Antibody variants against a HicA family toxin

Target, a bacterial addiction module toxin of the HicA family: MGRLAGFSYRQIIKILKTFGFVFHRQAAGSHEIWFNPESNSYTTIPNHSGDMPEGTLRAILKQGGIEPEDFLSRS

Starting antibody Fv: VH: QVQLVQSGAEVKKPGASVKVSCKGSGYTLTGNIFHWVRQAPGQRLEWIGEIKPERGKAKYNQKFKGRVTLTVDISASTAYMELSSLRSEDTAVYYCARLVIADDDRFKYIWGQGTLVTVSS VL: DVVMTQSPLSLPVTPGEPASISCRSSQSVLNSAGINALNWYLQKPGQSPQLLIYGASNRASGVPDRFSGSGSGTDFTLKISRVEAEDVGVYYCMQFGQAPHTFGQGTKVEIK

Modelled complex:
Amino acid sequence: MGRLAGFSYRQIIKILKTFGFVFHRQAAGSHEIWFNPESNSYTTIPNHSGDMPEGTLRAILKQGGIEPEDFLSRS
Amino acid sequence: QVQLVQSGAEVKKPGASVKVSCKGSGYTLTGNIFHWVRQAPGQRLEWIGEIKPERGKAKYNQKFKGRVTLTVDISASTAYMELSSLRSEDTAVYYCARLVIADDDRFKYIWGQGTLVTVSS
Amino acid sequence: DVVMTQSPLSLPVTPGEPASISCRSSQSVLNSAGINALNWYLQKPGQSPQLLIYGASNRASGVPDRFSGSGSGTDFTLKISRVEAEDVGVYYCMQFGQAPHTFGQGTKVEIK
Repeated sequence: MGRLAGFSYRQIIKILKTFGFVFHRQAAGSHEIWFNPESNSYTTIPNHSGDMPEGTLRAILKQGGIEPEDFLSRS
Repeated sequence: QVQLVQSGAEVKKPGASVKVSCKGSGYTLTGNIFHWVRQAPGQRLEWIGEIKPERGKAKYNQKFKGRVTLTVDISASTAYMELSSLRSEDTAVYYCARLVIADDDRFKYIWGQGTLVTVSS
Repeated sequence: DVVMTQSPLSLPVTPGEPASISCRSSQSVLNSAGINALNWYLQKPGQSPQLLIYGASNRASGVPDRFSGSGSGTDFTLKISRVEAEDVGVYYCMQFGQAPHTFGQGTKVEIK
């Protein structure tokens, strides 16, 4: 659905920090590795301007082990 | 000030149960897991388990399976650890802890002050 | 369970001297993103433990830069470039790559 549309990089990292993710390192291109030291989970986040494509945000959450409903409840 | 305040020391007999509380005060922080760890006298730290408060989802060290229950009362900002069928080797200081992300985008843990549980006949 | 082995177990130091603590895991703690699931803690006398280093090499909030962590896979080192009196206590490494999370035996650092 369109519920994951309209989030910028800044909004996404702000929410991911509440799940315990911090920046770990730069990867290829604009991609960043974000790491959760409680769960040993990580995810890859592109850092570019504008809204994150909904499919990209969905992939970020899936890789990070975050339910979309939990992400949205903290937005 | 953010802190975790644990319930007071307990003396128990073998076979009894103990329930330790861990209350958060101040601003609620990121990193949604309450961790529980214990330290017997002169021994290394030992992980008991963890619980995610939002869904009550817990993971346990199998060493304690069947004897430990972790719960959270979100409205009271309080986590609980209950250990049943106590044995003398359960004598330890029990700690709760939460991970937080500080203003410098680095981690720190907020630890409770510890709760001494003594199991003796 | 992943066994964590520290050396030395006792480390008397003179203030201003460096200190080095080794930690070895029985299994690799490196994840598929190249991140080591290894933390270092300090437990000062009479206090709760506090996080020093997470992910093998990242200093926790408020930790002085005289503390550094290194290593990968199974072999890890914590270094203190110049030990201060406030650094005394027991240092633990801990893996969280798999449950149960497990700690090393501890290294007691004390002023001689």

The antibody's heavy chain meets target Lys17, Thr18 and Glu38, along with the charged helix residues Asp70 and Arg74. Its light chain covers the target strands bearing His24, Phe35, Asn40 and Tyr42, and both chains touch target Pro37 in a loop. Numbering is sequential along each chain, following no antibody scheme. All structures and binding effects here are computed, not measured.

Variant 1. Heavy-chain p.Phe107His / light-chain p.Gly97Asp changes both third loops. The phenylalanine rests against target Gly20, Val22 and Pro37, while the glycine grazes target Asn40. The change seems to do nothing to predicted binding. His107 keeps the packing and hydrogen-bonds to the Gly20 backbone, and Asp97 hydrogen-bonds to Asn40. These bonds may only repay the cost of taking polar groups out of water. The start remains the running best.

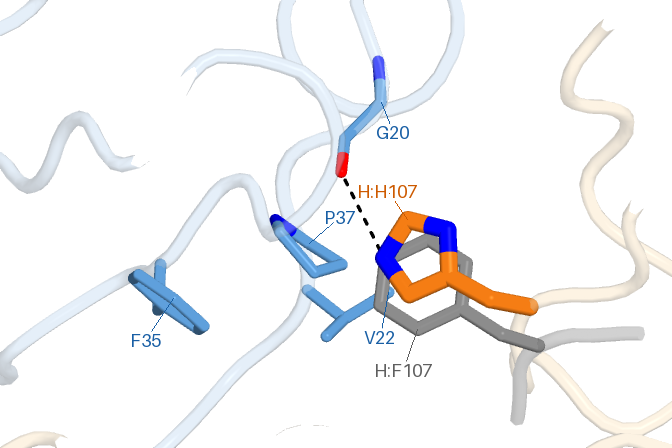
Heavy-chain p.Phe107His, with the old side chain gray, the new one orange, and target Gly20, Val22, Phe35 and Pro37 blue. Dashes in these pictures mark polar contacts in a single prediction; the description keeps to bonds found in a majority of the models.

Variant 2. Heavy-chain p.Arg55Gly / light-chain p.Gly97Asp replaces an arginine salt-bridged to target Asp70 and the glycine beside target Asn40. The predicted effect on binding is detrimental, and the pair is dropped. The complex cannot be modelled reliably, so its contacts are unknown. Since Asp97 is tolerated in variant 1, losing the arginine is the likelier cause.

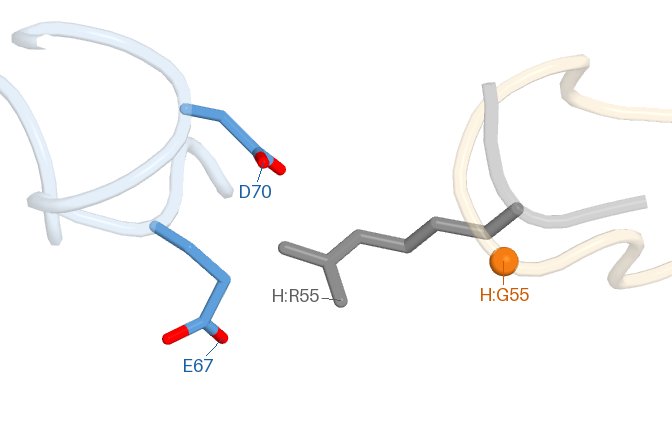
Heavy-chain p.Arg55Gly, with target Glu67 and Asp70.

Variant 3. Heavy-chain p.Thr30Val / light-chain p.Asn31Gln alters a threonine lying against target Thr18 and an asparagine hydrogen-bonded to target Asn40. The predicted affinity class is unaltered, and neither mutation is kept. Val30 has no lasting contact, and light-chain Ala37 leaves Asn40. Gln31 both bonds to and rests against Asn40, which may compensate.

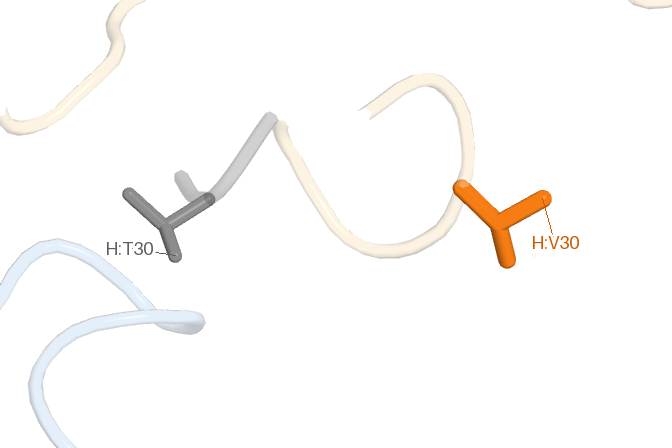
Heavy-chain p.Thr30Val, with the old binder overlaid on the new pose and no target residue near enough to draw.

Variant 4. Light-chain p.Asn31Glu puts an acid in place of the amide bonded to target Asn40. With this mutation, predicted binding is likely to be comparable, so the start stays. Glu31 hydrogen-bonds to Asn40 and lies against it, while light-chain Ala37 loses Asn40 and heavy-chain Thr30 and Gly31 lose target Thr18. Asn, Gln and Glu can all accept a hydrogen bond, which may be enough here.

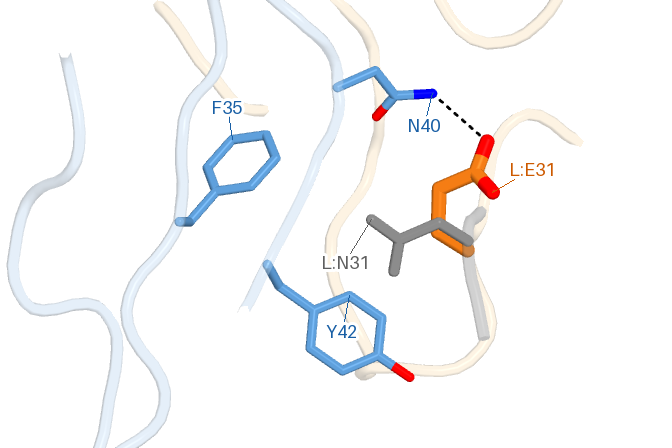
Light-chain p.Asn31Glu, with target Phe35, Asn40 and Tyr42.

Variant 5. Light-chain p.Ile35His exchanges an aliphatic side chain nestled against target His24 and Phe35 for a ring. The complex is predicted to form less readily, and isoleucine stays. No trustworthy structure shows why, but a polar, rigid imidazole may fit these target rings less well than a hydrocarbon does.

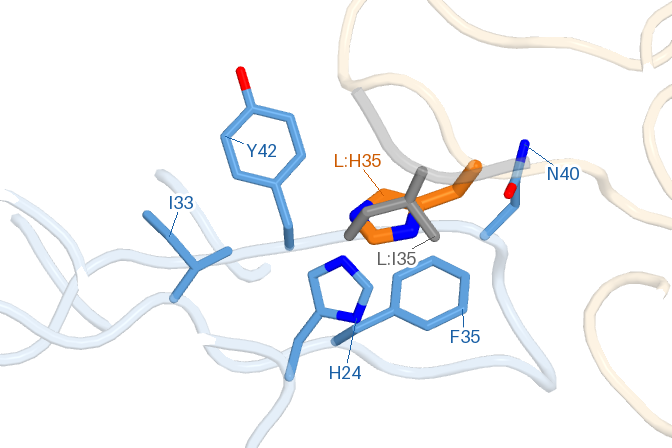
Light-chain p.Ile35His, with target His24, Ile33, Phe35, Asn40 and Tyr42.

Variant 6. Heavy-chain p.Thr30Ser removes a methyl group from the residue against target Thr18. The computed call is that binding is flat, and the running best stands. Ser30 only brushes Thr18. Together with variant 3, this suggests that the contact contributes little.

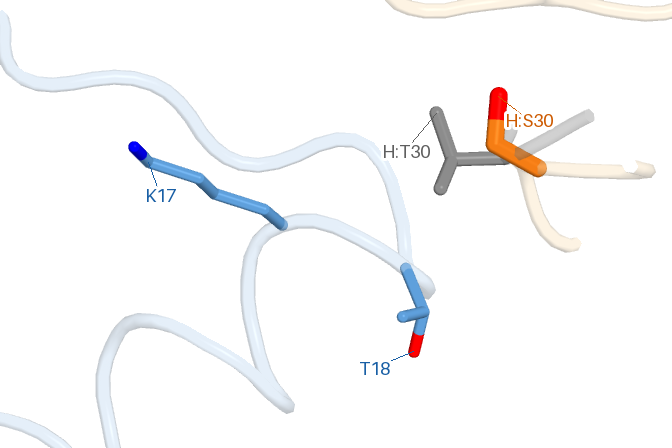
Heavy-chain p.Thr30Ser, with target Lys17 and Thr18.

Variant 7. Light-chain p.Ile35Leu moves the branch point of the side chain against target His24 and Phe35. The change seems to leave predicted binding where it is, and is not adopted. Leu35 keeps both contacts and also reaches target Tyr42. Set beside histidine, it suggests that aliphatic character matters more here than exact shape.

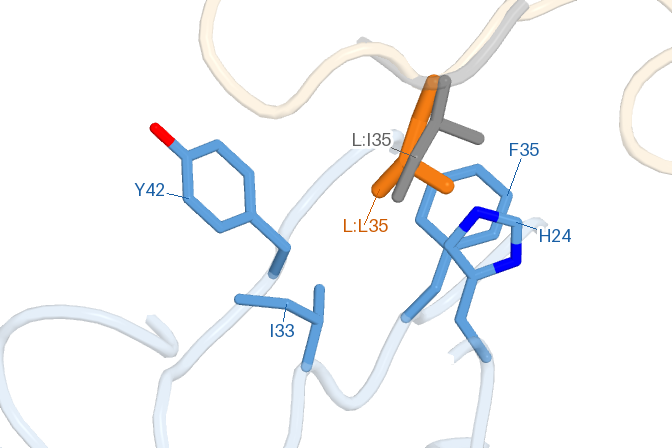
Light-chain p.Ile35Leu, with target His24, Ile33, Phe35 and Tyr42.

Variant 8. Heavy-chain p.Ile33Arg replaces an isoleucine lying against target Glu38. The predicted effect on binding is favorable, and this variant becomes the running best. Arg33 preserves the packing and adds a salt bridge to Glu38. Arginine probably suits the site because its hydrocarbon stem stands in for isoleucine while its positive tip pairs with the carboxylate.

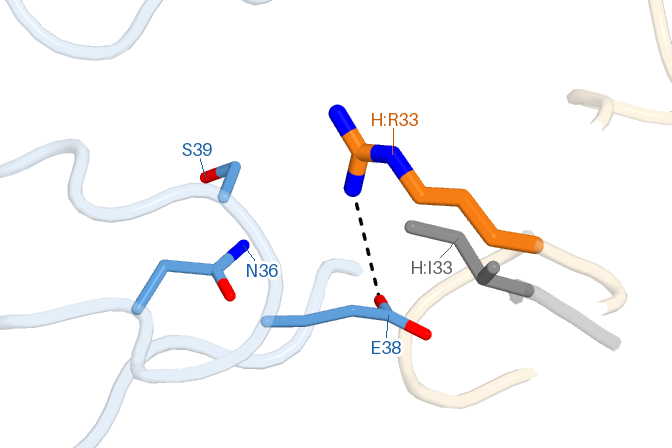
Heavy-chain p.Ile33Arg, with target Asn36, Glu38 and Ser39.

Variant 9. Heavy-chain p.Ile101Arg / light-chain p.Phe96Tyr alters two nonpolar residues. The isoleucine touches target Lys17, Gly20 and Val22, and the phenylalanine touches target Phe35, Pro37 and Asn40. Predicted affinity is compromised, so variant 8 stays. Arg101 retains Lys17 and hydrogen-bonds to the target Phe21 backbone, but gives up Gly20 and Val22. Tyr96 keeps its neighbours, while light-chain Ala33 loses its backbone hydrogen bond to target Arg25. Lost packing, positive charge near Lys17 or the added hydroxyl could each be responsible.

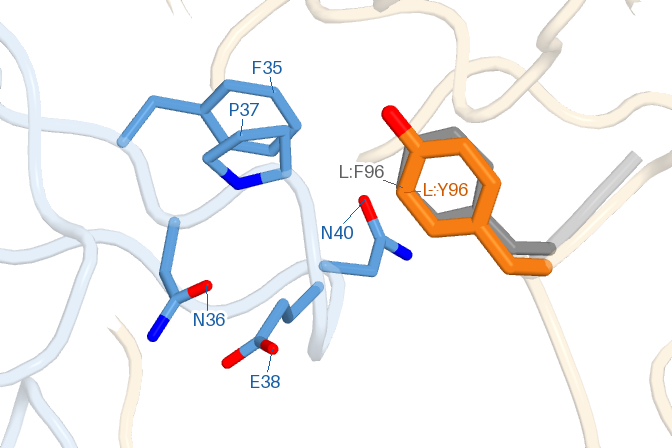
Light-chain p.Phe96Tyr, with target Phe35, Asn36, Pro37, Glu38 and Asn40.

Variant 10. Heavy-chain p.Asn32Arg / light-chain p.Asn58Arg replaces two asparagines. In the running best, the first only skims target Phe19, Glu38 and Arg74, and the second has no stable contact. Binding is expected to be better, and both mutations are carried forward. Arg58 lies against target His24 and hydrogen-bonds to its backbone and side chain. Arg32 rests against Arg74 despite their like charges, and heavy-chain Glu54 no longer sits close to the acidic target Asp70. The longer reach of arginine plausibly helps, though neither mutation can be credited alone.

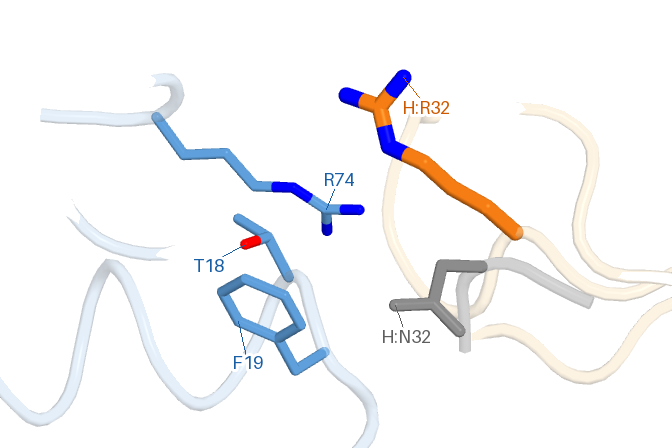
Heavy-chain p.Asn32Arg, with target Thr18, Phe19 and Arg74.

Variant 11. Heavy-chain p.Glu50Lys / p.Arg55Asn changes a glutamate that grazes target Glu38 and the arginine paired with target Asp70. The complex is predicted to form less readily, and variant 10 stays. Lys50 still hardly reaches Glu38, and Asn55 makes no persistent contact. Heavy-chain Arg33 gains a backbone hydrogen bond to Glu38, and heavy-chain Arg32 moves its charge away from target Arg74. As in variant 2, the missing salt bridge is the likely cost, although Arg55 is not changed alone in either.

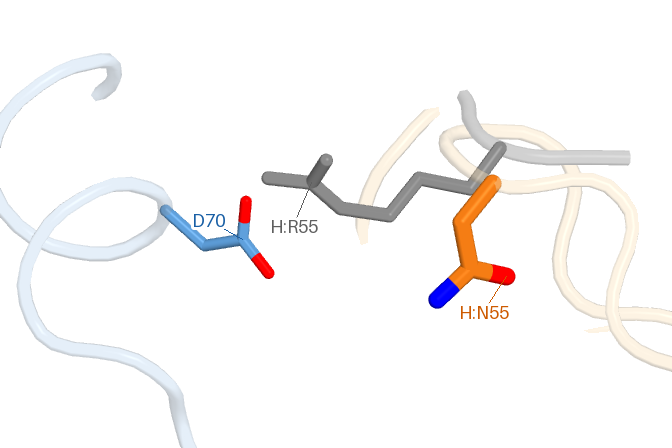
Heavy-chain p.Arg55Asn, with target Asp70.

Variant 12. Heavy-chain p.Pro53Ile / light-chain p.Ser32Gly replaces a proline with no regular target contact and a serine hydrogen-bonded to target Tyr42. The computed call is that binding is up, making this the running best. Ile53 also stays off the target, and light-chain Gly32 merely brushes Tyr42, so their own contacts do not explain the gain. The loops may settle differently: heavy-chain Arg32 now touches target Phe19, bonds through its backbone to target Glu38, and hydrogen-bonds to the target Gly65 backbone. Meanwhile, heavy-chain Leu99 and Ile101 lose target Pro37 and Lys17, respectively.

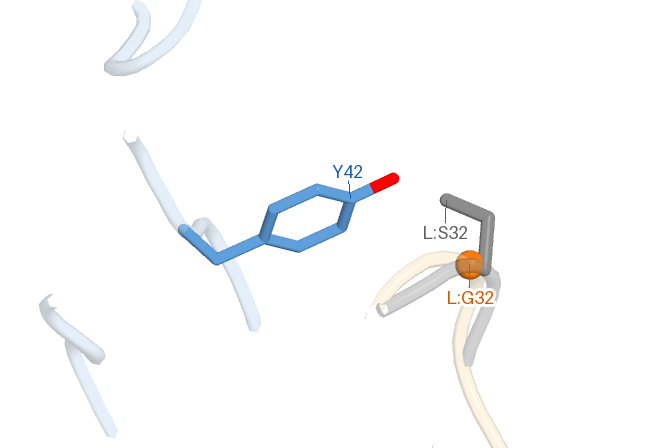
Light-chain p.Ser32Gly, with target Tyr42.

Variant 13. Heavy-chain p.Leu99Pro / light-chain p.Gly97Phe alters a leucine against target Glu38 and the glycine beside target Asn40. The change seems to hurt predicted binding, and is discarded. Pro99 still meets Glu38, and Phe97 scarcely reaches Asn40. Heavy-chain Phe107 gains contact with Glu38 and light-chain Ala37 with Asn40, but heavy-chain Arg32 loses its backbone bond to Glu38 and a salt bridge to target Asp70. Adding proline or removing glycine restricts a backbone, so either could strain its loop.

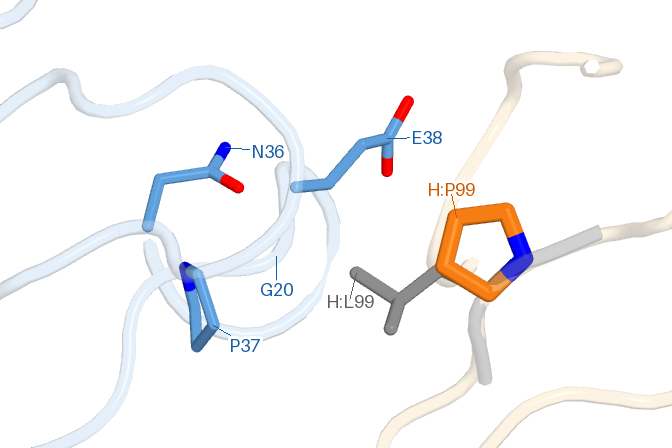
Heavy-chain p.Leu99Pro, with target Gly20, Asn36, Pro37 and Glu38.

Variant 14. Heavy-chain p.Tyr109Val shrinks a residue in glancing contact with target Pro37 and Glu38. The predicted effect on binding is neutral, and variant 12 stays. Val109 has no consistent target contact, which suggests that the ring adds little in this design.

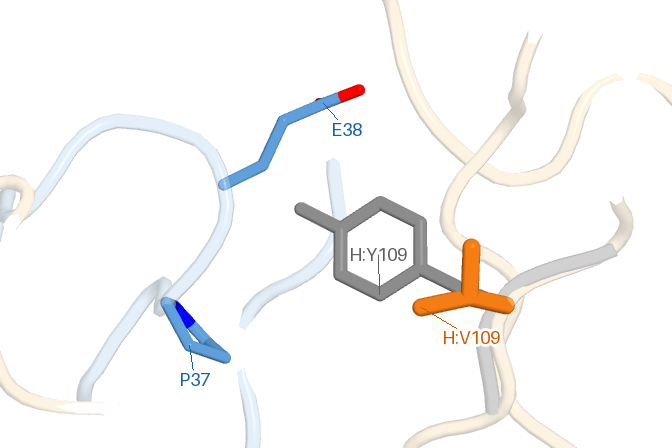
Heavy-chain p.Tyr109Val, with target Pro37 and Glu38.

Variant 15. Heavy-chain p.Leu99Asn puts an amide in place of the leucine against target Glu38. The predicted affinity class is improved, and the mutation is kept. Asn99 only skims target Lys17, Gly20 and Glu38. However, heavy-chain Ile101 now meets target Thr18, heavy-chain Tyr109 meets Glu38, and light-chain Ala37 meets target Asn40. Heavy-chain Arg32 and Arg33 lose their backbone bonds to Glu38, while Arg32 escapes the like charge of target Arg74. A small polar residue without proline's constraint may let its neighbours settle around the glutamate.

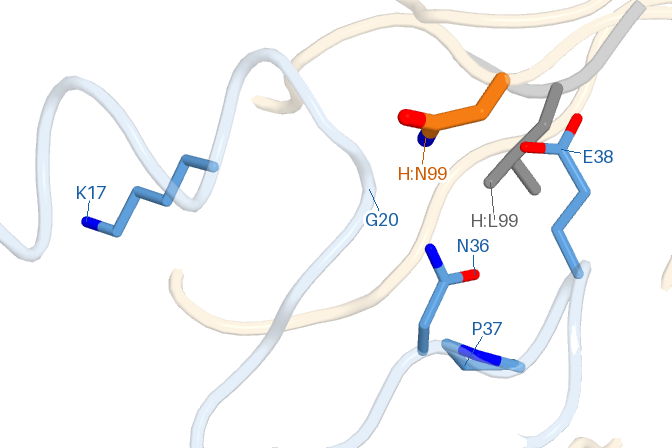
Heavy-chain p.Leu99Asn, with target Lys17, Gly20, Asn36, Pro37 and Glu38.

Variant 15 is the overall best, with a confidently modelled interface and far better predicted binding than the start. It carries heavy-chain p.Asn32Arg / p.Ile33Arg / p.Pro53Ile / p.Leu99Asn and light-chain p.Ser32Gly / p.Asn58Arg.

Final sequence: VH: QVQLVQSGAEVKKPGASVKVSCKGSGYTLTGRRFHWVRQAPGQRLEWIGEIKIERGKAKYNQKFKGRVTLTVDISASTAYMELSSLRSEDTAVYYCARNVIADDDRFKYIWGQGTLVTVSS VL: DVVMTQSPLSLPVTPGEPASISCRSSQSVLNGAGINALNWYLQKPGQSPQLLIYGASRRASGVPDRFSGSGSGTDFTLKISRVEAEDVGVYYCMQFGQAPHTFGQGTKVEIK

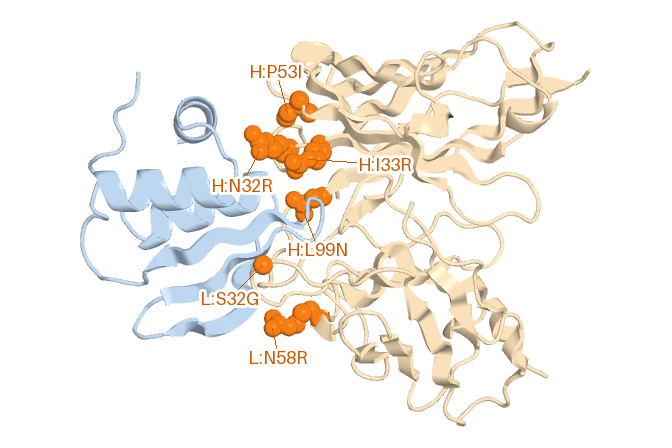
The final complex, with the target pale blue, the binder pale orange, and side chains that differ from the start as orange spheres.

Against this target, the predictions favor arginines facing its acids: heavy-chain 33 at Glu38, the clearest single case, and heavy-chain 32 and 55 at Asp70. Light-chain Arg58, introduced together with heavy-chain Arg32, adds hydrogen bonds to target His24. At heavy-chain 99, asparagine is preferred to leucine.

Around target Val22, Phe35 and Pro37, the favored design uses nonpolar packing: an aliphatic residue at light-chain 35 and rings at light-chain 96 and heavy-chain 107. Light-chain 31 supplies a hydrogen-bond partner for target Asn40. The predictions argue against histidine at light-chain 35 and, on paired mutations only, against removing heavy-chain Arg55. Two further combinations are disfavored: heavy-chain Arg101 with light-chain Tyr96, and heavy-chain Pro99 with light-chain Phe97.